The target is the 16S rRNA (guanine(527)-N(7))-methyltransferase RsmG from Alphaproteobacteria.

Target sequence: MNQDRPLSPEDCAALLDVSRETLARLEQWVELLAMWQQRINLVSATTLRDPWRRHVLDGGQLLRHAPAAAIWADLGTGPGVPGMILAIMGVPQVHLVESDQRKVAFLRESARVTATKVTIHARRIEQADMPPADVVTARALAPLDKLLGLAKPHMGPATVGLFPKGEGLPAELTEAARHWHMKPDVLPSLSDPRGNILRVCEVARVDGRRVQERS

Starting nanobody (VHH), numbered sequentially along the chain: QVQLQESGGGLVQAGGSLRLSCAKSGRAFGGYAMGWFRQAPGKEREFVAAIGWLGGRTNYADSVKGRFTILRDKGMNTAYLQMNSLEPEDTAVYYCAAGEYFSESGEEYTFWGQGTQVTVSS

Backbone model:
Amino acid sequence: MNQDRPLSPEDCAALLDVSRETLARLEQWVELLAMWQQRINLVSATTLRDPWRRHVLDGGQLLRHAPAAAIWADLGTGPGVPGMILAIMGVPQVHLVESDQRKVAFLRESARVTATKVTIHARRIEQADMPPADVVTARALAPLDKLLGLAKPHMGPATVGLFPKGEGLPAELTEAARHWHMKPDVLPSLSDPRGNILRVCEVARVDGRRVQERS
Amino acid sequence: QVQLQESGGGLVQAGGSLRLSCAKSGRAFGGYAMGWFRQAPGKEREFVAAIGWLGGRTNYADSVKGRFTILRDKGMNTAYLQMNSLEPEDTAVYYCAAGEYFSESGEEYTFWGQGTQVTVSS
Repeated sequence: MNQDRPLSPEDCAALLDVSRETLARLEQWVELLAMWQQRINLVSATTLRDPWRRHVLDGGQLLRHAPAAAIWADLGTGPGVPGMILAIMGVPQVHLVESDQRKVAFLRESARVTATKVTIHARRIEQADMPPADVVTARALAPLDKLLGLAKPHMGPATVGLFPKGEGLPAELTEAARHWHMKPDVLPSLSDPRGNILRVCEVARVDGRRVQERS
Repeated sequence: QVQLQESGGGLVQAGGSLRLSCAKSGRAFGGYAMGWFRQAPGKEREFVAAIGWLGGRTNYADSVKGRFTILRDKGMNTAYLQMNSLEPEDTAVYYCAAGEYFSESGEEYTFWGQGTQVTVSS
């Protein structure tokens, strides 16, 4: 399969290593997304030409990098990427944070149609009252420096951040390092050969210096 | 770095059972496909069983279907091979392997254990 053809549900399921039963539930989500997109803007319209790659694989691949993590928080989840996808794939506790009430309605219907348990926080990220998760994630929410500001209040000492990022990640890491100490690991994306997954732990705000960058 | 250690091998009479374990350790986290391979003396290493990184898919060599079961603990660092109805031709060193992709081909696996001996007597 190459990037010039839509990813098939079967190939996506093989990449995500999901059962036929789980694939059927992901198919329900994809169908629901296409239906609702006709009435509200859940995603960029061009991504619906390749929804298995652009949404299902893009979200679901994150589980590979934290397979033991039981509690996930998805900040600004939108139509449920990555959080709803991960919940369908079997993550036992997923918190979805989304303030747009039309997107929240889609999330509630998605959970019902796919028979999936999620916790929906219909609020702004800054106002969500969540205990620290094992993983905090967000897709297309903010550049990394601002993203860490939104994520940190929801991160405990052992919490890992997992963030899909585009080809601009090196510049974002440089800027974020001015304000944040972190231990980053840059992982390849299965859904975008020019994209990355940033895995980060030990996130803490610094006093505005880095020794190497200030010399 | 991923390190693999097999255990559970030994001597068993034909018709008996053994359960092999493969513990993955090191700082690398899970999310690898796991495979079992075996090599009898003087023979090429051959595929036995594989399980995907999430545990949703499995595959078996024809010679072991119905007798062997591969399992893994989701999110944990252990895979198992339950071997029932053992035959003398199952005698071999059994190797655990881990890789990014589900495969019958040993070339797709990056990390290998040291092996554990299984001997089936008649």

All structures and binding effects described here are computed rather than measured.

The R57Y mutant's predicted binding falls far below that of the starting design, which is the first baseline. In the binder's CDR2, R57 lies against target A14 and D17, and its backbone hydrogen-bonds to D17. With tyrosine there, the binder cannot be placed reliably on the target. A flexible, positive side chain probably suits this acidic spot better than a rigid, neutral ring.

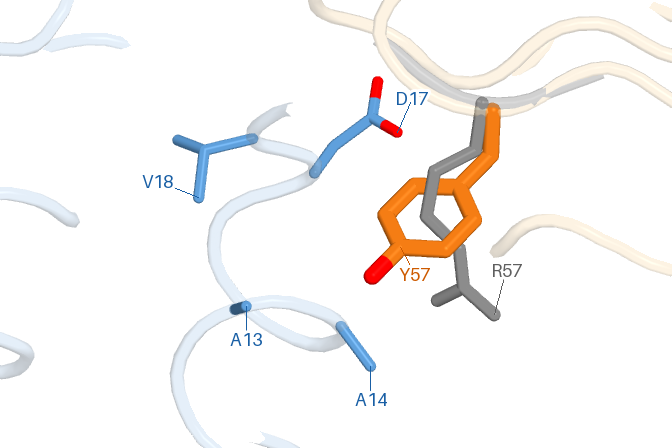
R57Y beside target A13, A14, D17 and V18, with the old side chain in gray, the new one in orange and target residues in blue. These views use one predicted model apiece and draw its polar contacts as dashes; the description keeps to bonds found in a majority of the models.

For G56L/E100F, predicted binding deteriorates sharply relative to the baseline. Both original residues form backbone hydrogen bonds, G56 in CDR2 to target D17 and E100 in CDR3 to target R64. The mutant has no dependable binding geometry. Either bulky replacement could disturb those bonds, but their effects cannot be separated.

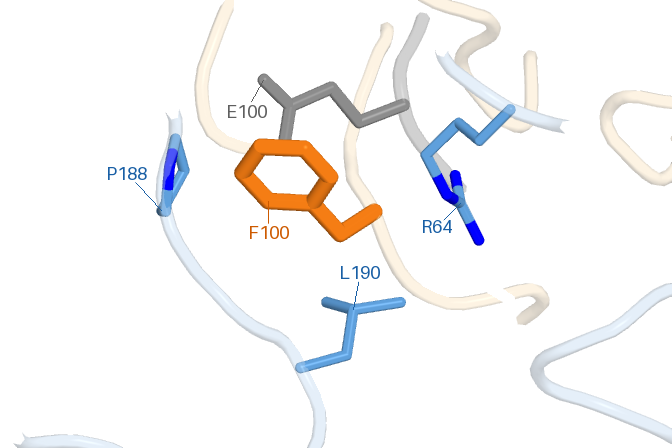
E100F with target R64, P188 and L190.

All told, G31S/G56S is predicted to bind the target much more strongly, and it becomes the baseline. In CDR1, G31 has a backbone hydrogen bond to target R64; S31 bonds to R64 backbone to backbone and also touches target P67. S56 keeps the backbone bond to target D17, adds a side-chain bond to the D17 backbone, and rests against target D17 and V18. Elsewhere, binder F29 gains contact with target D185, and binder R57 hydrogen-bonds to the V18 backbone. Serine seems small enough to add contacts without displacing the loops, though neither mutation can be credited alone.

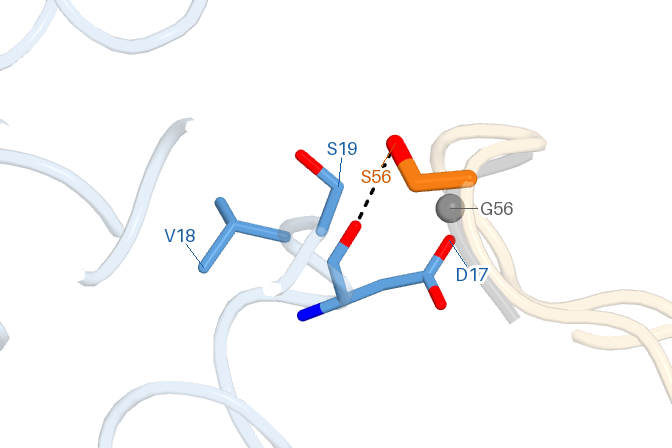
G56S with target D17, V18 and S19.

G30A/R57Y, compared with the new baseline, is predicted to reduce affinity greatly. G30 in CDR1 only grazes target R64 and H65, whereas R57 now contacts target A13 and D17 and bonds to the backbone of target V18. No trustworthy complex emerges. The earlier result for R57Y suggests that the tyrosine is enough to explain the loss, leaving the effect of alanine unknown.

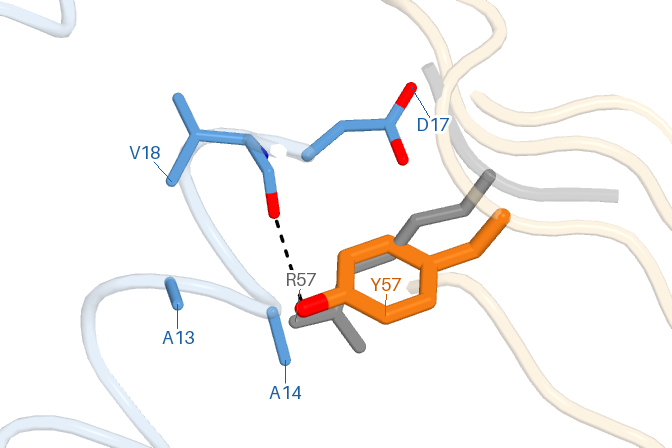
R57Y with target A13, A14, D17 and V18.

With S56G/R57K, the binder's modelled hold on the target loosens severely, and its placement becomes uncertain. Returning to glycine removes the hydroxyl that bonds to the backbone of target D17. Lysine keeps the positive charge but lacks the guanidinium group that reaches the backbone of target V18. Losing either bond may contribute, and keeping the charge is not enough to protect this pair.

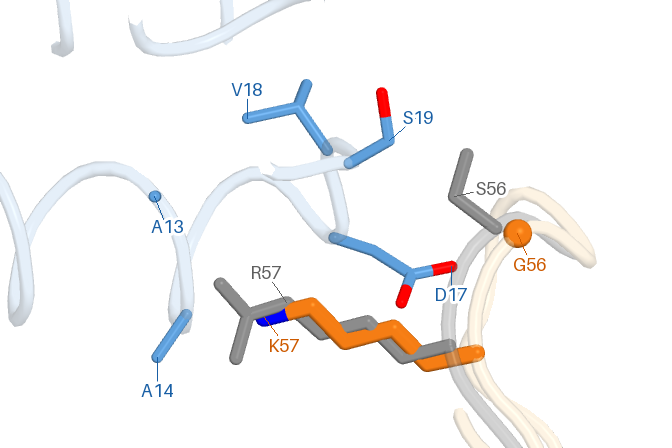
S56G/R57K with target A13, A14, D17, V18 and S19.

The S31L/G55L mutant underperforms the baseline by a wide margin in predicted binding. S31 sits against target R64 and P67, while G55 in CDR2 gives a backbone hydrogen bond to target D17. The mutant yields no reliable contacts to compare. Glycine may let CDR2 turn tightly around D17 in a way leucine cannot, although L31 could also be responsible.

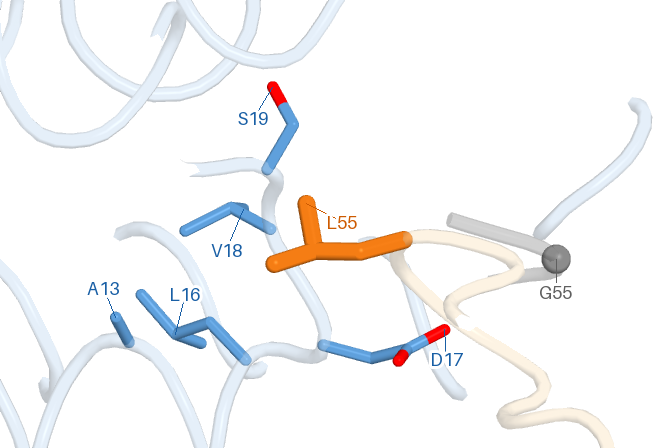
G55L, laid onto the earlier design's pose, with target A13, L16, D17, V18 and S19.

For L54I/S56R, computed binding deteriorates steeply against the baseline. L54 in CDR2 bonds to target D17 through its backbone and nestles against target D17 and L63, while S56 bonds to D17 through both backbone and hydroxyl. The mutant finds no convincing position on the target. Isoleucine branches closer to the backbone and arginine is far longer than serine, so either might distort this close fit, despite arginine's favorable charge.

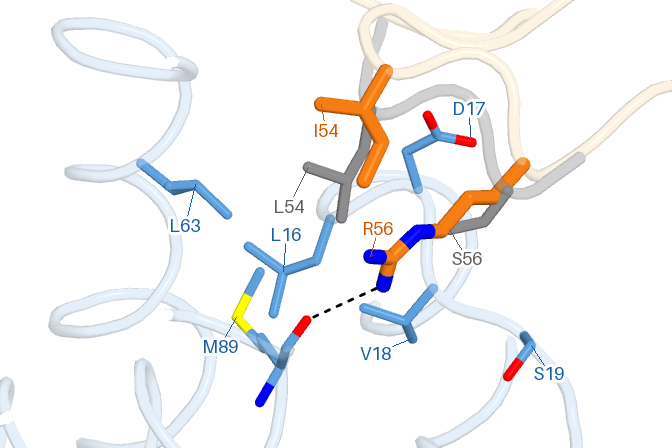
L54I/S56R with target L16, D17, V18, S19, L63 and M89.

Overall, G52A/L54H is expected to bind far more weakly than the baseline. G52 in CDR2 makes only glancing contact with target D17, and L54 supplies a nonpolar contact with target L63. How the mutant would sit is unresolved. The more polar histidine may be a poor partner for L63, or the added methyl at binder position 52 may crowd the loop.

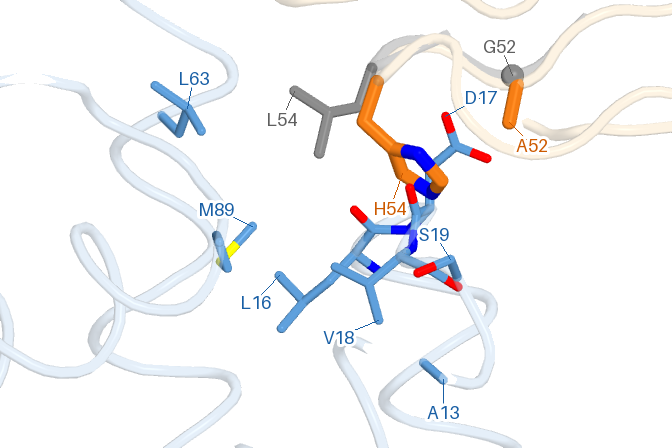
G52A/L54H, laid onto the earlier design's pose, with target A13, L16, D17, V18, S19, L63 and M89.

L54R/E100D is predicted to reduce affinity greatly compared with the baseline. R54 keeps the contacts with target D17 but trades leucine's contact with target L63 for a hydrogen bond to the backbone of target M89. D100 replaces a backbone bond to target R64 with a salt bridge and lies against target R64 and L190. Meanwhile, binder S31 loses contact with target P67, and binder S56 with target V18. The new polar bonds apparently fail to repay the lost packing, perhaps because charged groups must shed water to form them.

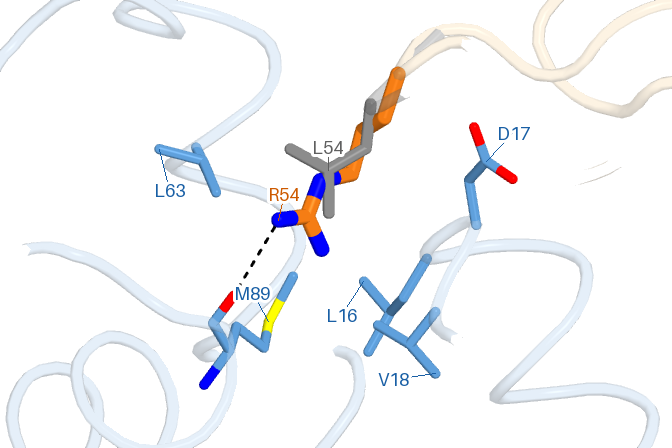
L54R with target L16, D17, V18, L63 and M89.

With F29K, the binder's predicted hold is essentially unchanged, and the baseline keeps F29. In CDR1, the phenyl ring rests against target D185 and R199. Lysine stays against D185 and forms a salt bridge with it, but no longer contacts R199. The gain and the loss may roughly cancel.

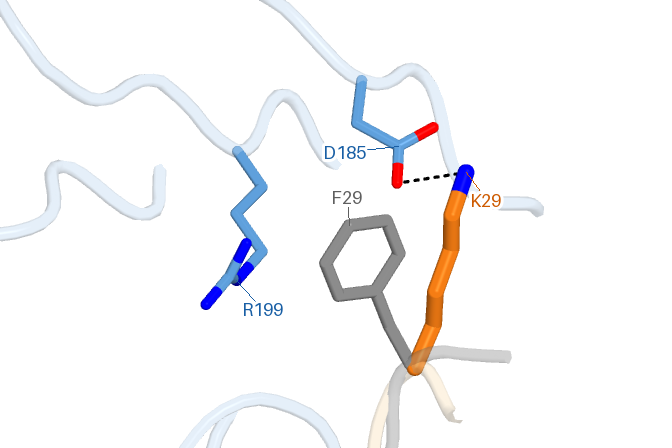
F29K with target D185 and R199.

The L54T mutant's computed binding falls far short of the baseline, with no credible bound arrangement. Threonine is shorter and more polar than leucine and branches near the backbone, so it may miss target L63 and disturb the backbone bond to target D17. This single mutation suggests that losing L54 also contributes to the losses of the earlier pairs that replace it.

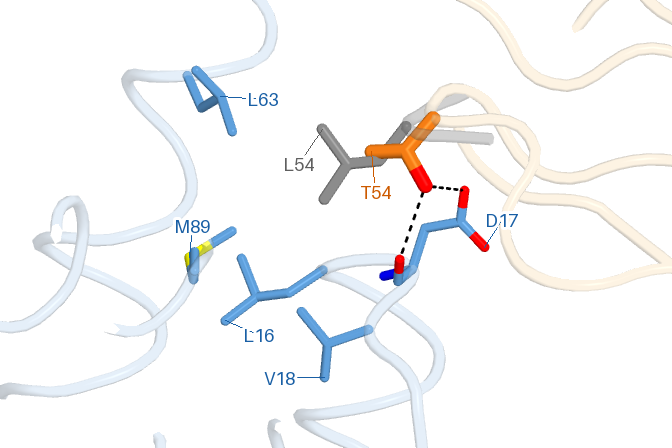
L54T with target L16, D17, V18, L63 and M89.

For S31F/R57Y, predicted binding deteriorates heavily relative to the baseline. Aromatic rings replace both the serine beside target R64 and P67 and the arginine that bonds to target D17 and V18. The resulting complex is too uncertain to interpret. As this matches the other mutants carrying R57Y, it says little about phenylalanine at binder position 31.

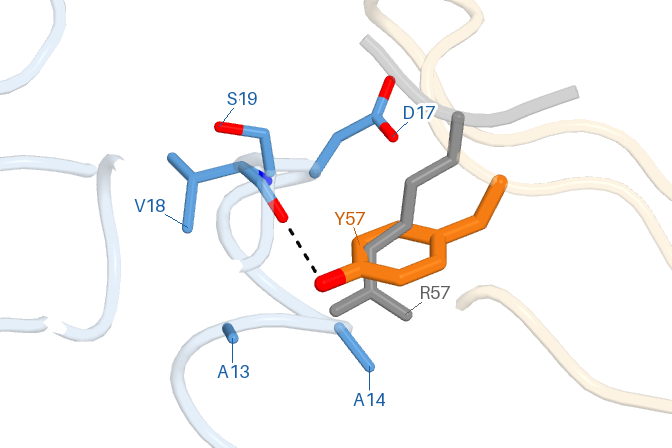
R57Y with target A13, A14, D17, V18 and S19.

On balance, E100I is modelled to bind the target more strongly, and it is carried into the baseline. E100 has a backbone hydrogen bond to target R64, whereas I100 only brushes target R64 and L190, so the contacts do not explain the gain. One possibility is that a nonpolar side chain is easier than a carboxylate to accommodate near L190.

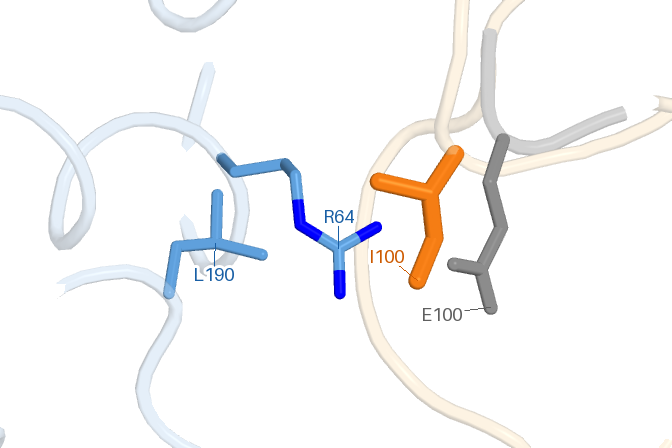
E100I with target R64 and L190.

S31W/S56H, compared with this baseline, is predicted to lower affinity substantially. W31 retains the backbone bonds to target R64 and touches target P67, which S31 does not do in the current baseline. H56 keeps the hydrogen bonds to target D17 but loses serine's contact with target V18. These modest changes do not fully account for so large a drop; the rings may strain positions that suit small residues.

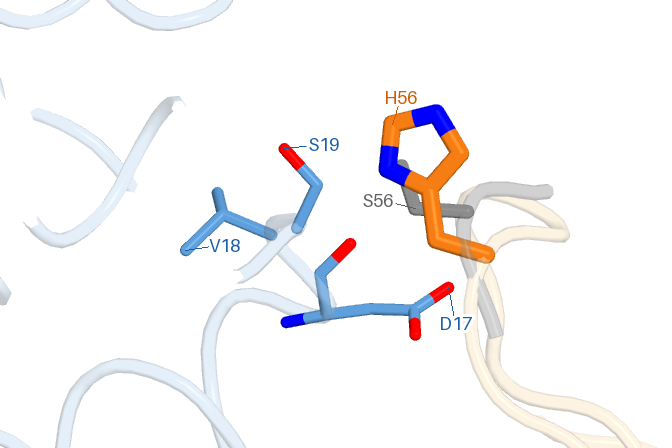
S56H with target D17, V18 and S19.

With F29T/Y101L, the binder's predicted hold tightens, and both mutations join the baseline. T29 gives up the phenyl ring's contacts with target D185 and R199 and meets target L187 instead. In CDR3, L101 keeps tyrosine's contact with target L15 and adds target A14. Both smaller side chains may fit these nonpolar surfaces better than the rings do, but their separate contributions are unknown.

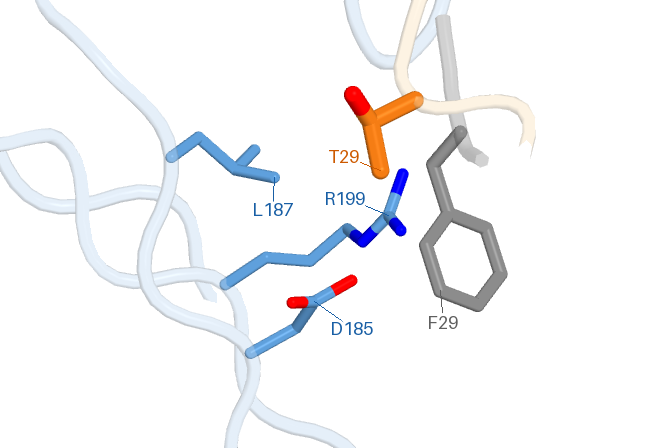
F29T with target D185, L187 and R199.

The best design overall carries F29T/G31S/G56S/E100I/Y101L. It is predicted to bind far better than the starting nanobody, and its interface is modelled with confidence.

Final sequence: QVQLQESGGGLVQAGGSLRLSCAKSGRATGSYAMGWFRQAPGKEREFVAAIGWLGSRTNYADSVKGRFTILRDKGMNTAYLQMNSLEPEDTAVYYCAAGILFSESGEEYTFWGQGTQVTVSS

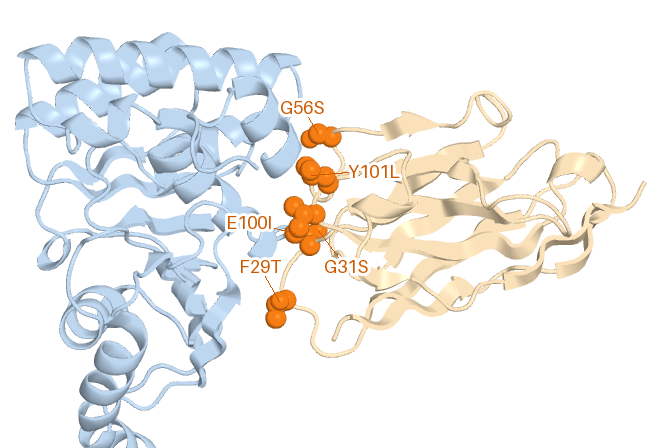
The whole final complex, with the target in pale blue, the binder in pale orange and side chains that differ from the start as orange spheres.

The predictions favor a binder whose CDR2 wraps target D17 in backbone hydrogen bonds from positions 53 to 57. Binder W53, which is never mutated, bonds to the backbone of target L15 and lies against target L16, D17, L63, R64 and M89. The preferred loop continues with leucine at 54 against target L63, glycine at 55, serine at 56 to bond to the D17 backbone, and arginine at 57 to reach the backbone of target V18. Single mutations support keeping L54 and R57, while the evidence for G55 and S56 comes only from pairs.

Around this core, the predictions favor a small serine at binder position 31, beside target R64 and P67, and aliphatic side chains in CDR3, with I100 against target L190 and L101 against target A14 and L15. Binder position 29 is more permissive, accepting phenylalanine, lysine or, alongside L101, threonine. The computed results argue against replacing L54 or R57, putting bulky residues at binder positions 31, 55 or 56, and giving up close packing to gain a salt bridge or hydrogen bond.